The target is the large ribosomal subunit protein mL49 from Choanephora cucurbitarum.

Target sequence: MLRHIAQSTFQSTKRFYSTPAYTISRTTNKGLPVYSEYKNGNTRLLTIIRRIQGDSNALAKDLVNDFPEAVVQVKPTTKHVVIKGNHVNEIKEWLISKGF

Starting binder, a 77-residue minibinder: STLAERKVDNMYAQAEAAGGDGQKYKDAVTDDLKEIKKIMSRDEFLEVADDVASAIKHEGKKEVAKANLDAAKEVLG

Predicted starting complex, target first:
Amino acid sequence: MLRHIAQSTFQSTKRFYSTPAYTISRTTNKGLPVYSEYKNGNTRLLTIIRRIQGDSNALAKDLVNDFPEAVVQVKPTTKHVVIKGNHVNEIKEWLISKGF
Amino acid sequence: STLAERKVDNMYAQAEAAGGDGQKYKDAVTDDLKEIKKIMSRDEFLEVADDVASAIKHEGKKEVAKANLDAAKEVLG
């Protein structure tokens, strides 16, 4: 019982104290840079997170931890994080909950 | 971050600096696109160009997004 409480508090404190593995910069209109896009002749709908500084793979891991059924990919050059399906509002709410 | 990632970051900065001016953007990023083309396949280059243009378009800068694709096309020949 006590170990669970200490572990939770420690995780929260470490994340706040250290530089996060990634950050998300808002657009000039103060919106989160999350949008949907159709690929392959409108047969694949994707949700894309852009303006990621730092470790995009860490962002992808956090997404899978919180959305275990999500299919997530990191683009190799742009470092965009891509989620299969239309999840723009859910991802925006999730990013806000992370402090972005 | 790799050379390509740094050039893409600069292209985003130039898209913001262009203030909707497609020709200003194109002039600012053509050399970045040439450098990116040198270090990846044609398919990878086109994917990067499309992804950058899509990102710019979703932020409401359609003329700049078109200029990005025009510049990429010119760089390919």

The structures and the binding outcomes described here all came from a computational model's scoring of each interface; nothing was measured.

The first candidate carried two changes, D51R and A55G, both on the binder's helix 3. It underperformed the template in silico by a wide margin, and the starting design stayed in place. In the template, D51 formed salt bridges with the target's K39 and K75, while A55 packed on the target's R50. The candidate's pose was too uncertain for new contacts to be read. The likeliest problem is charge: an arginine at 51 would face two target lysines, repelling where the aspartate had attracted. What the loss of A55's small methyl group added could not be separated from this.

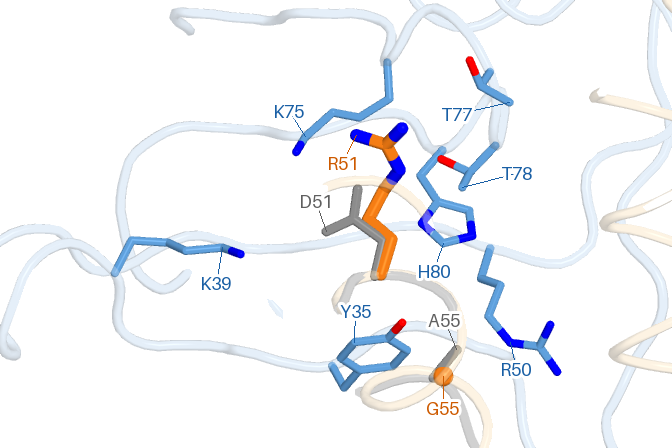
Binder changes D51R and A55G, old side chains in gray and new ones in orange, laid onto the earlier pose beside target residues in blue, including K39, R50 and K75. Throughout, dashed lines are the polar contacts of just the one model drawn; a bond that most other predictions lack is treated as absent in the text.

The next candidate changed two positions on helix 1, Y12E and E16F. Its predicted affinity fell, so the template was kept. Y12 had packed on the target's R50 and hydrogen-bonded to H80, and E16 had formed a salt bridge with R51. No reliable placement was predicted for the new side chains. The pair of changes removed an aromatic ring from one site and a negative charge from the other, and the drop probably reflects the loss of one or both. Glutamate at 12 could in principle attract R50, but it has no ring to lay against it.

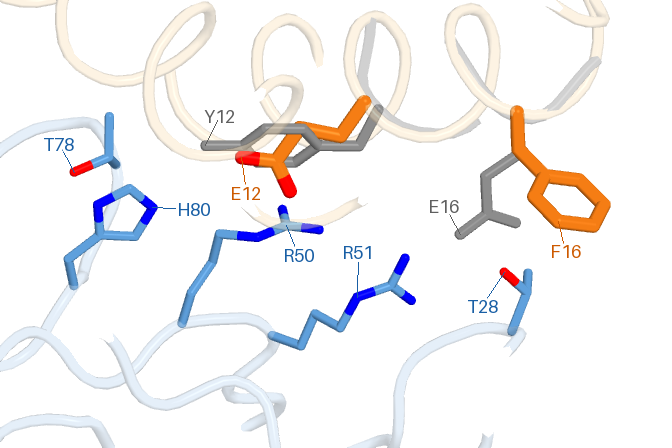
Binder changes Y12E and E16F laid onto the earlier pose, with target residues R50, R51 and H80 among those drawn.

E47Y and E59Y came next, both on helix 3. This candidate underperformed in silico by a large margin and was set aside. In the template, E47 paired with the target's K75, while E59 packed on T27 and formed salt bridges with R50 and R51. The model gave no dependable pose for either tyrosine. Tyrosine is neutral at ordinary pH, so both changes gave up a negative charge facing basic target residues, which plausibly explains the result. The trial does not show which glutamate mattered more.

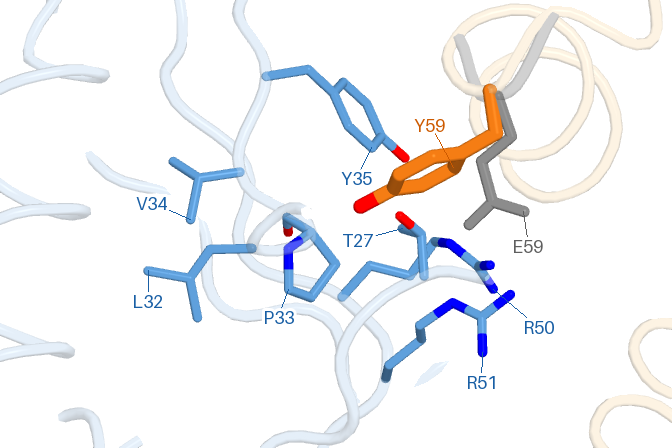
Binder change E59Y laid onto the earlier pose, with target residues T27, R50 and R51 among those drawn.

The following candidate combined A4M and E16K on helix 1. Predicted affinity fell again, and the template did not change. A4 had only grazed the target's T77, whereas E16 held its salt bridge with R51. The candidate's interface could not be placed with confidence. Lysine at 16 would set positive charge against positive charge, a probable cause of the decline. Whether the longer methionine at 4 helped or hurt remained hidden behind that change.

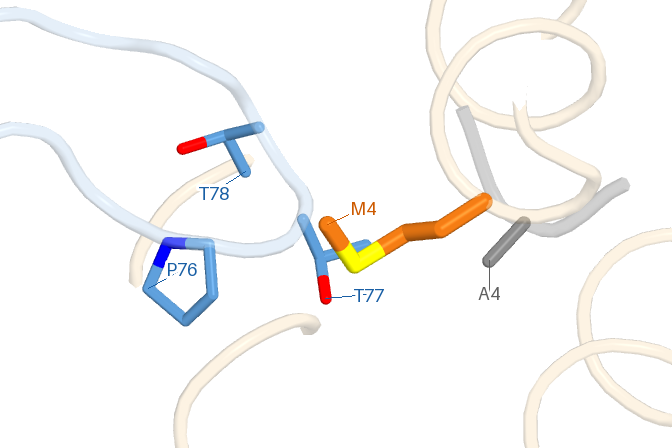
Binder change A4M laid onto the earlier pose, near target residues P76, T77 and T78.

K61L and K62E were then made together, the first in a loop and the second at helix 4. Predicted affinity was essentially unchanged, and the template was retained. Neither lysine had a lasting contact with the target, and neither replacement gained one. The only difference at the interface was that the binder's H58 now also packed on the target's E37. The flat outcome fits the position of these residues away from the target, even though both changes altered charge.

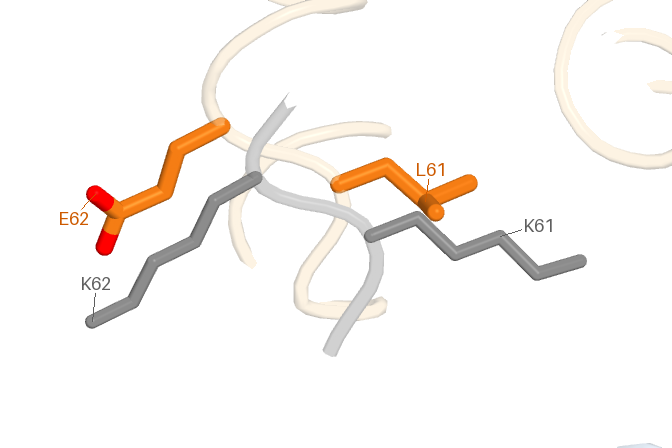
Binder changes K61L and K62E, with no target residue close enough to be drawn.

A4S and E5L returned to helix 1. The candidate underperformed the template in silico, so neither change was carried forward. A4 had made only slight contact with T77, but E5 had packed on T77 and K79 and formed a salt bridge with K79. No trustworthy pose emerged for the pair. Leucine could still offer a greasy surface, but it cannot answer the charge of K79, and that lost attraction is a reasonable explanation. The small, polar serine at 4 was not tested separately here.

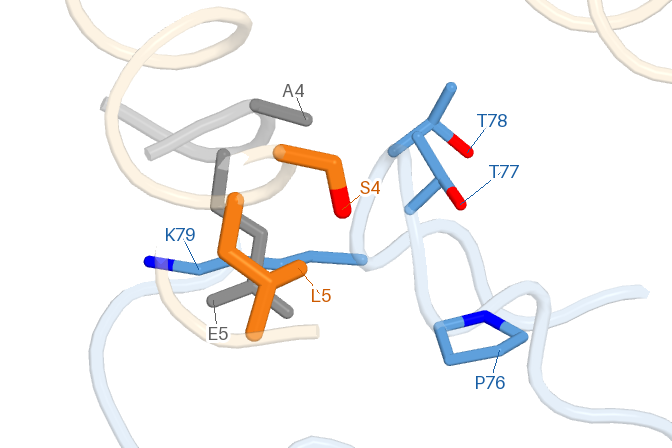
Binder changes A4S and E5L, with target residues P76, T77, T78 and K79.

The next two changes were neighbours on helix 3, K57R and H58F. This candidate outperformed the template in silico and became the new template. K57 had no steady contact with the target, and R57 gained none in this prediction. H58 had packed on the target's Y35 and hydrogen-bonded to the backbone of S36; F58 gave up that bond and packed on P33, V34 and Y35 instead. The broader nonpolar contact may have more than offset the lost hydrogen bond, but the paired changes do not isolate it from any effect of R57.

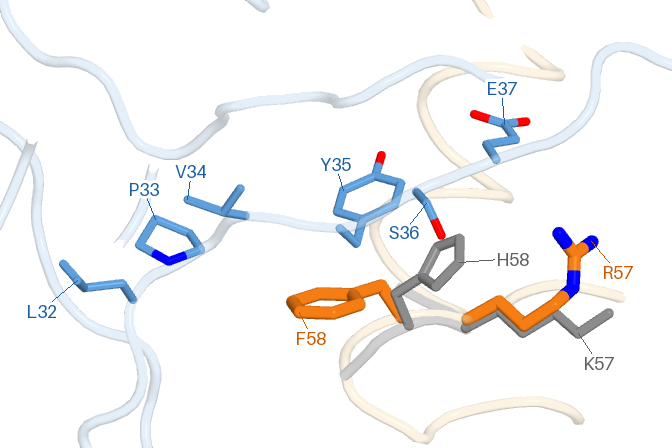
Binder changes K57R and H58F, with target residues P33, V34, Y35 and S36 among those drawn.

Y12E was then tried again, this time with A55Y. The candidate's predicted affinity fell steeply, and the template with R57 and F58 remained. Y12 had packed on R50 and hydrogen-bonded to H80, and A55 had also packed on R50. The model could not settle the modified interface. The pair took an aromatic ring away from position 12 and put one at position 55, where the template had a very small side chain. Crowding at 55 and the loss of Y12's contacts are both plausible causes, and the trial cannot divide the blame.

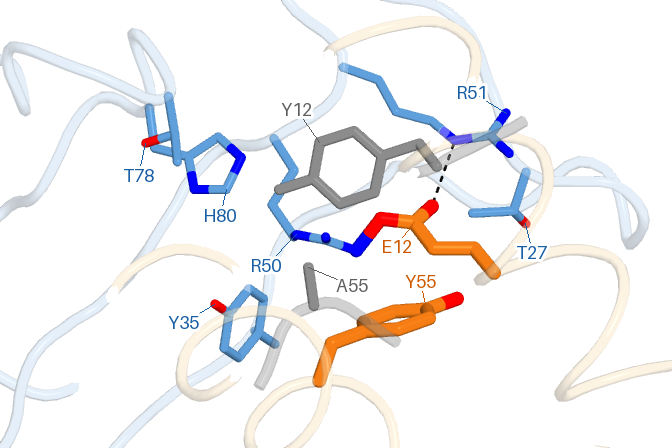
Binder changes Y12E and A55Y, with target residues R50, R51 and H80 among those drawn.

V48L and F58H followed, the second restoring the starting residue at 58. Predicted affinity rose, and this candidate became the template. L48 kept the packing on the target's T77 that V48 had made. H58 exchanged the packing on P33 and V34 for hydrogen bonds to the backbone of S36 and to E37, while still packing on Y35. Elsewhere, E5 regained packing on T77, E59 regained packing on T27, and the binder's D50 no longer sat near the like-charged E37. The polar contacts of H58 may have contributed, as may the larger leucine; the two were not tested apart. Since phenylalanine had arrived in an improved candidate and histidine now did too, neither result ranks the two side chains on its own.

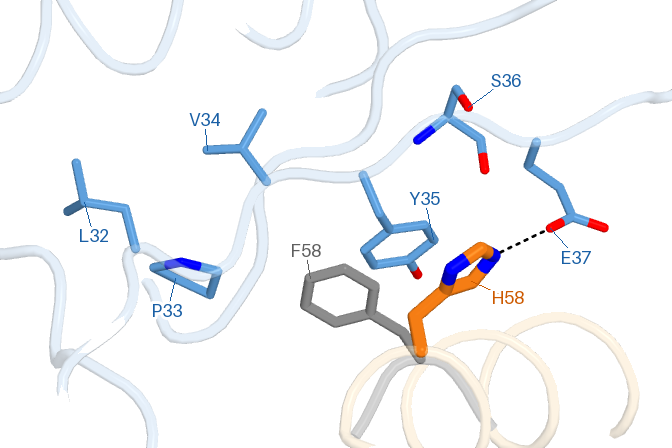
Binder change F58H, with target residues P33, V34, Y35, S36 and E37 among those drawn.

The next candidate altered the same two positions, with L48N and H58K. It underperformed by a large margin in silico, and L48 and H58 stayed. L48 had packed on T77, while H58 had packed on Y35 and hydrogen-bonded to the S36 backbone and E37. No firm pose was predicted for the replacements. Asparagine is a poor nonpolar substitute for leucine, and lysine lacks histidine's aromatic ring, so either loss could have weakened the interface. Lysine's charge should suit E37, but that was evidently not enough to rescue the combination.

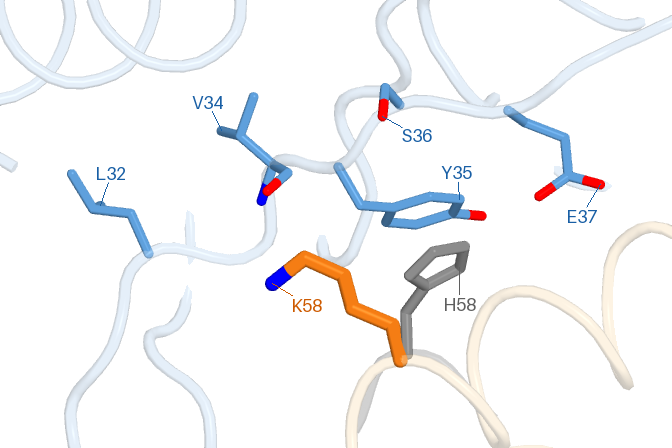
Binder change H58K laid onto the earlier pose, with target residues Y35, S36 and E37 among those drawn.

A4L and A55N were paired next. Predicted affinity fell sharply, and both alanines were kept. A4 had made only a marginal contact with T77, while A55 had packed on R50. The altered interface had no confident placement. Asparagine is larger and more polar than alanine, which may not suit the space at 55, but the longer leucine at 4 changed at the same time and could also have contributed.

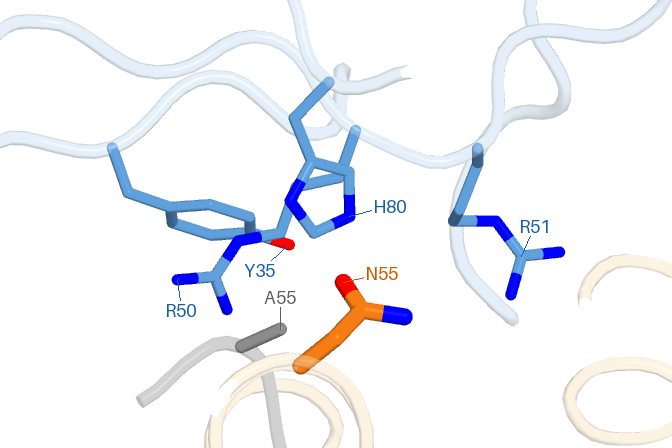
Binder change A55N, with target residues Y35, R50, R51 and H80.

E16Q and S54K then changed one residue on helix 1 and one on helix 3. The candidate fared far worse in silico, leaving the template intact. E16 had formed a salt bridge with R51, and S54 had hydrogen-bonded to E37. The new contacts could not be resolved. Glutamine is close to glutamate in size but carries no charge, so a lost attraction to R51 is a likely contributor. Lysine at 54 would be opposite in charge to E37, so electrostatics there do not readily explain the fall; its greater length may matter.

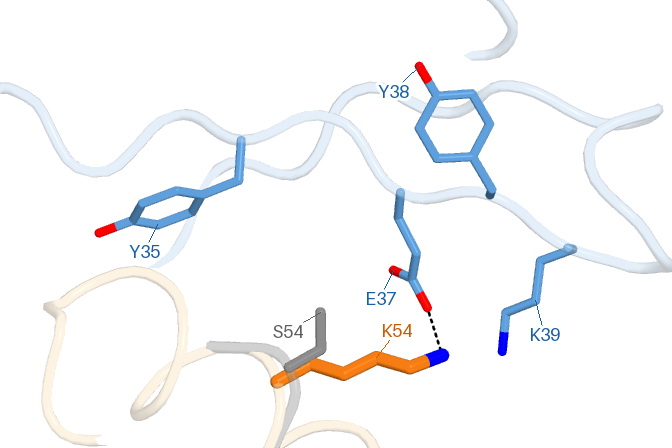
Binder change S54K, with target residues Y35, E37, Y38 and K39.

V8E and H58Y made up the next candidate. It underperformed the template by a wide margin in silico and was not adopted. V8 had packed on the target's T78, and H58 had held Y35, the S36 backbone and E37. The model offered no secure pose for the new pair. Placing a charge where a nonpolar side chain had packed is a plausible source of trouble at 8. At 58, tyrosine kept an aromatic ring, so loss of aromaticity cannot be the explanation, and its separate effect was left open.

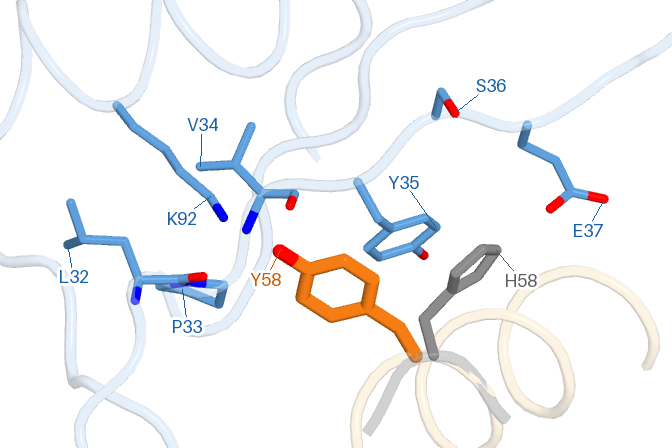
Binder change H58Y laid onto the earlier pose, with target residues Y35, S36, E37 and K92 among those drawn.

Y12N was next combined with A55E. Predicted affinity dropped heavily, and the template was unchanged. Y12 had packed on R50 and hydrogen-bonded to H80; A55 had packed on R50. Neither replacement had a reliable predicted position. Asparagine can hydrogen-bond but has no ring, which suggests that polarity alone does not replace Y12. Glutamate at 55 had the right charge for R50, yet the candidate still failed to keep pace, so a favourable charge there did not compensate for the combined changes.

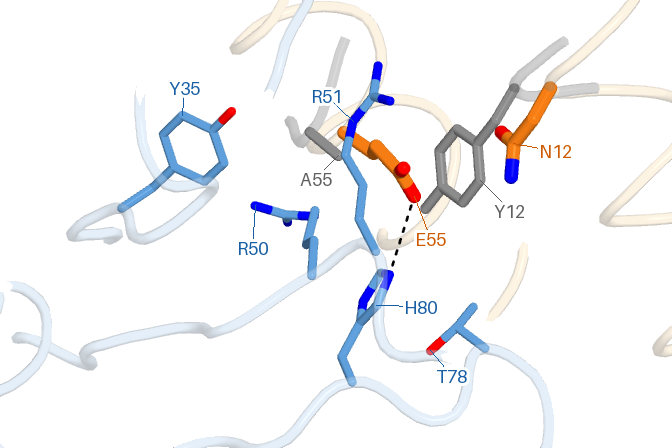
Binder changes Y12N and A55E, with target residues R50, R51 and H80 among those drawn.

E47D and I56L were both conservative changes on helix 3. Even so, the candidate underperformed in silico by a large margin, and the template stayed. D47 kept the salt bridge with the target's K75, and position 56 had no steady target contact before or after. H58 even gained packing on E37. The listed contacts therefore do not explain the decline. Aspartate is shorter than glutamate, and leucine is shaped differently from isoleucine, but the trial does not show which difference mattered.

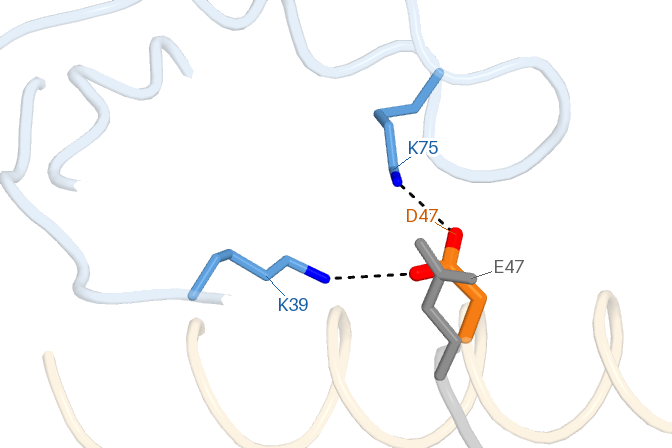
Binder change E47D, with target residues K39 and K75.

The next candidate combined A4S with R57G. Its predicted affinity fell far below the template's, so R57 was retained. In the template, R57 formed a salt bridge with the target's E37; G57 had no steady contact, and D50 again came near E37 with like charge. S4 touched T77 only slightly, as A4 had. Elsewhere, Y12 lost its contacts with R50 and H80, and E16 lost its salt bridge with R51. Removing the positive side chain at 57 is the likelier source of the loss, although A4S was present too.

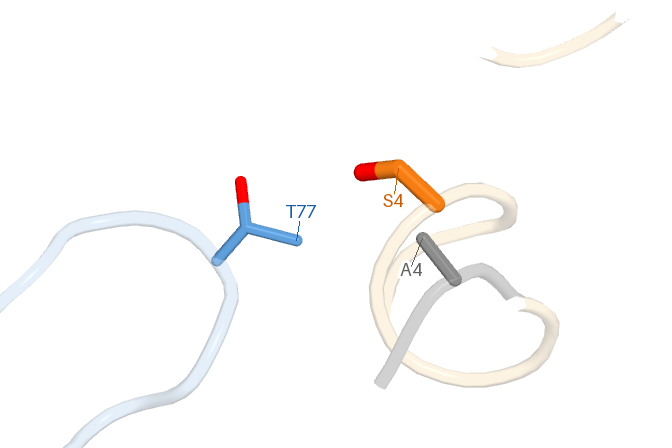
Binder change A4S, with target residue T77.

V52I and N68M were then introduced on helices 3 and 4. The candidate outperformed the template in silico and replaced it. Position 52 made only a slight contact with the target's T78 before and after, and position 68 had no steady target contact in either form. The contacts do not account for the gain. Both new side chains are larger and nonpolar, so better packing within the binder is possible, but the contacts cannot confirm it or credit one change over the other.

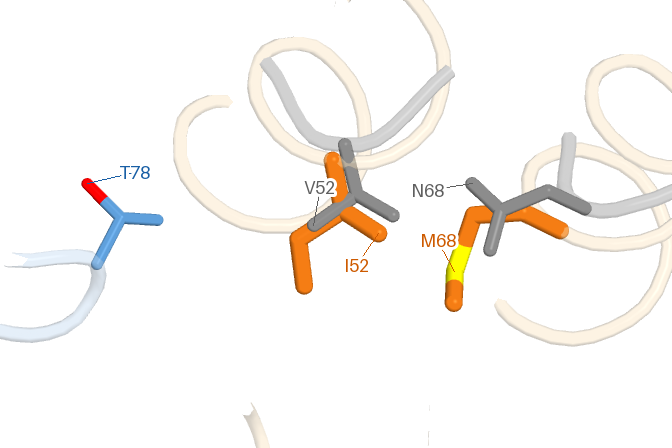
Binder changes V52I and N68M, with target residue T78.

E47D returned, now alongside A55D. Predicted affinity fell steeply, and the template was kept. D47 still paired with K75, and D55 both packed on R50 and formed a salt bridge with it. Yet E5 lost packing on T77, V8 on T78 and Y12 on R50. The new charge pair at 55 may have come at the expense of the surrounding fit, though E47D could have contributed as well.

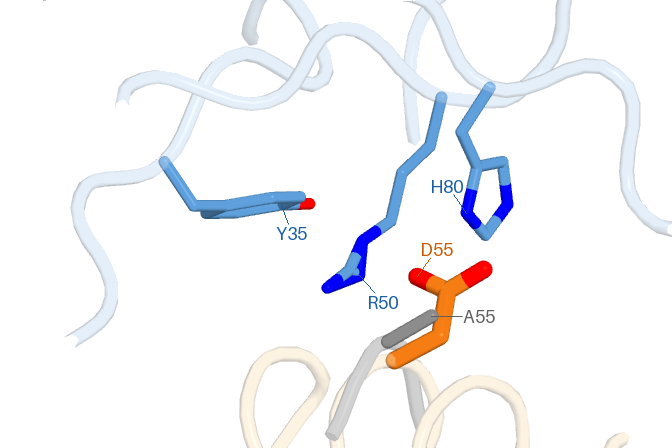
Binder change A55D, with target residues Y35, R50 and H80.

The best design overall was the candidate with V52I and N68M, which also carried K57R and V48L from earlier steps. It outperformed the starting design by a large margin in silico, and its predicted interface was confident.

Final binder: STLAERKVDNMYAQAEAAGGDGQKYKDAVTDDLKEIKKIMSRDEFLELADDIASAIRHEGKKEVAKAMLDAAKEVLG

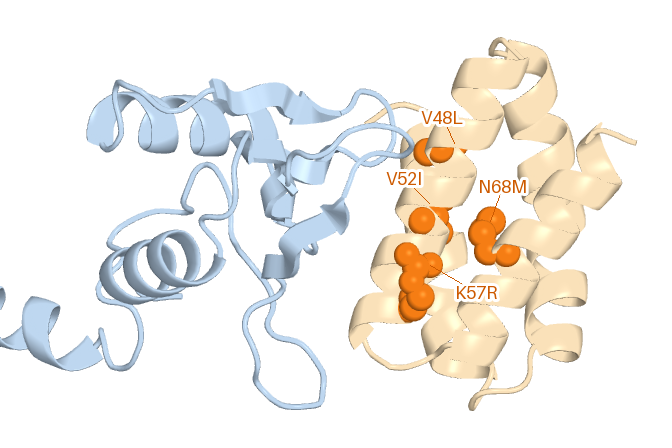
The whole final complex, with the target in pale blue, the binder in pale orange and the side chains that differ from the start as orange spheres.

For this target, the predictions favored a binder that matches charge closely while keeping its small and nonpolar contacts. E5 and E47 suited the basic residues K79 and K75, D51 suited K75, and E16 and E59 suited the arginines R50 and R51. Changes that removed or reversed these charges all sat in weaker candidates, though always with a partner. E47D kept its charge and still appeared in two poor candidates, so glutamate is the safer choice there.

Y12 is best kept as an aromatic residue that can also hydrogen-bond, against R50 and H80. Position 55 favored alanine: glycine, tyrosine, asparagine, glutamate and aspartate all came with large losses, never in isolation. Nonpolar side chains suited 8 and 48, near T78 and T77, with leucine at 48 in the best design. Near the strand residues Y35 to E37, S54 and H58 are sensible to retain, and R57 offers a charge partner for E37. Phenylalanine at 58 was also part of an improved candidate, while lysine and tyrosine there accompanied large declines. Position 4 gave no gain with any replacement tried, so alanine remains the cautious choice. Away from the target, 61 and 62 appeared tolerant, and isoleucine at 52 with methionine at 68 is worth keeping as a pair, since their separate effects are unknown.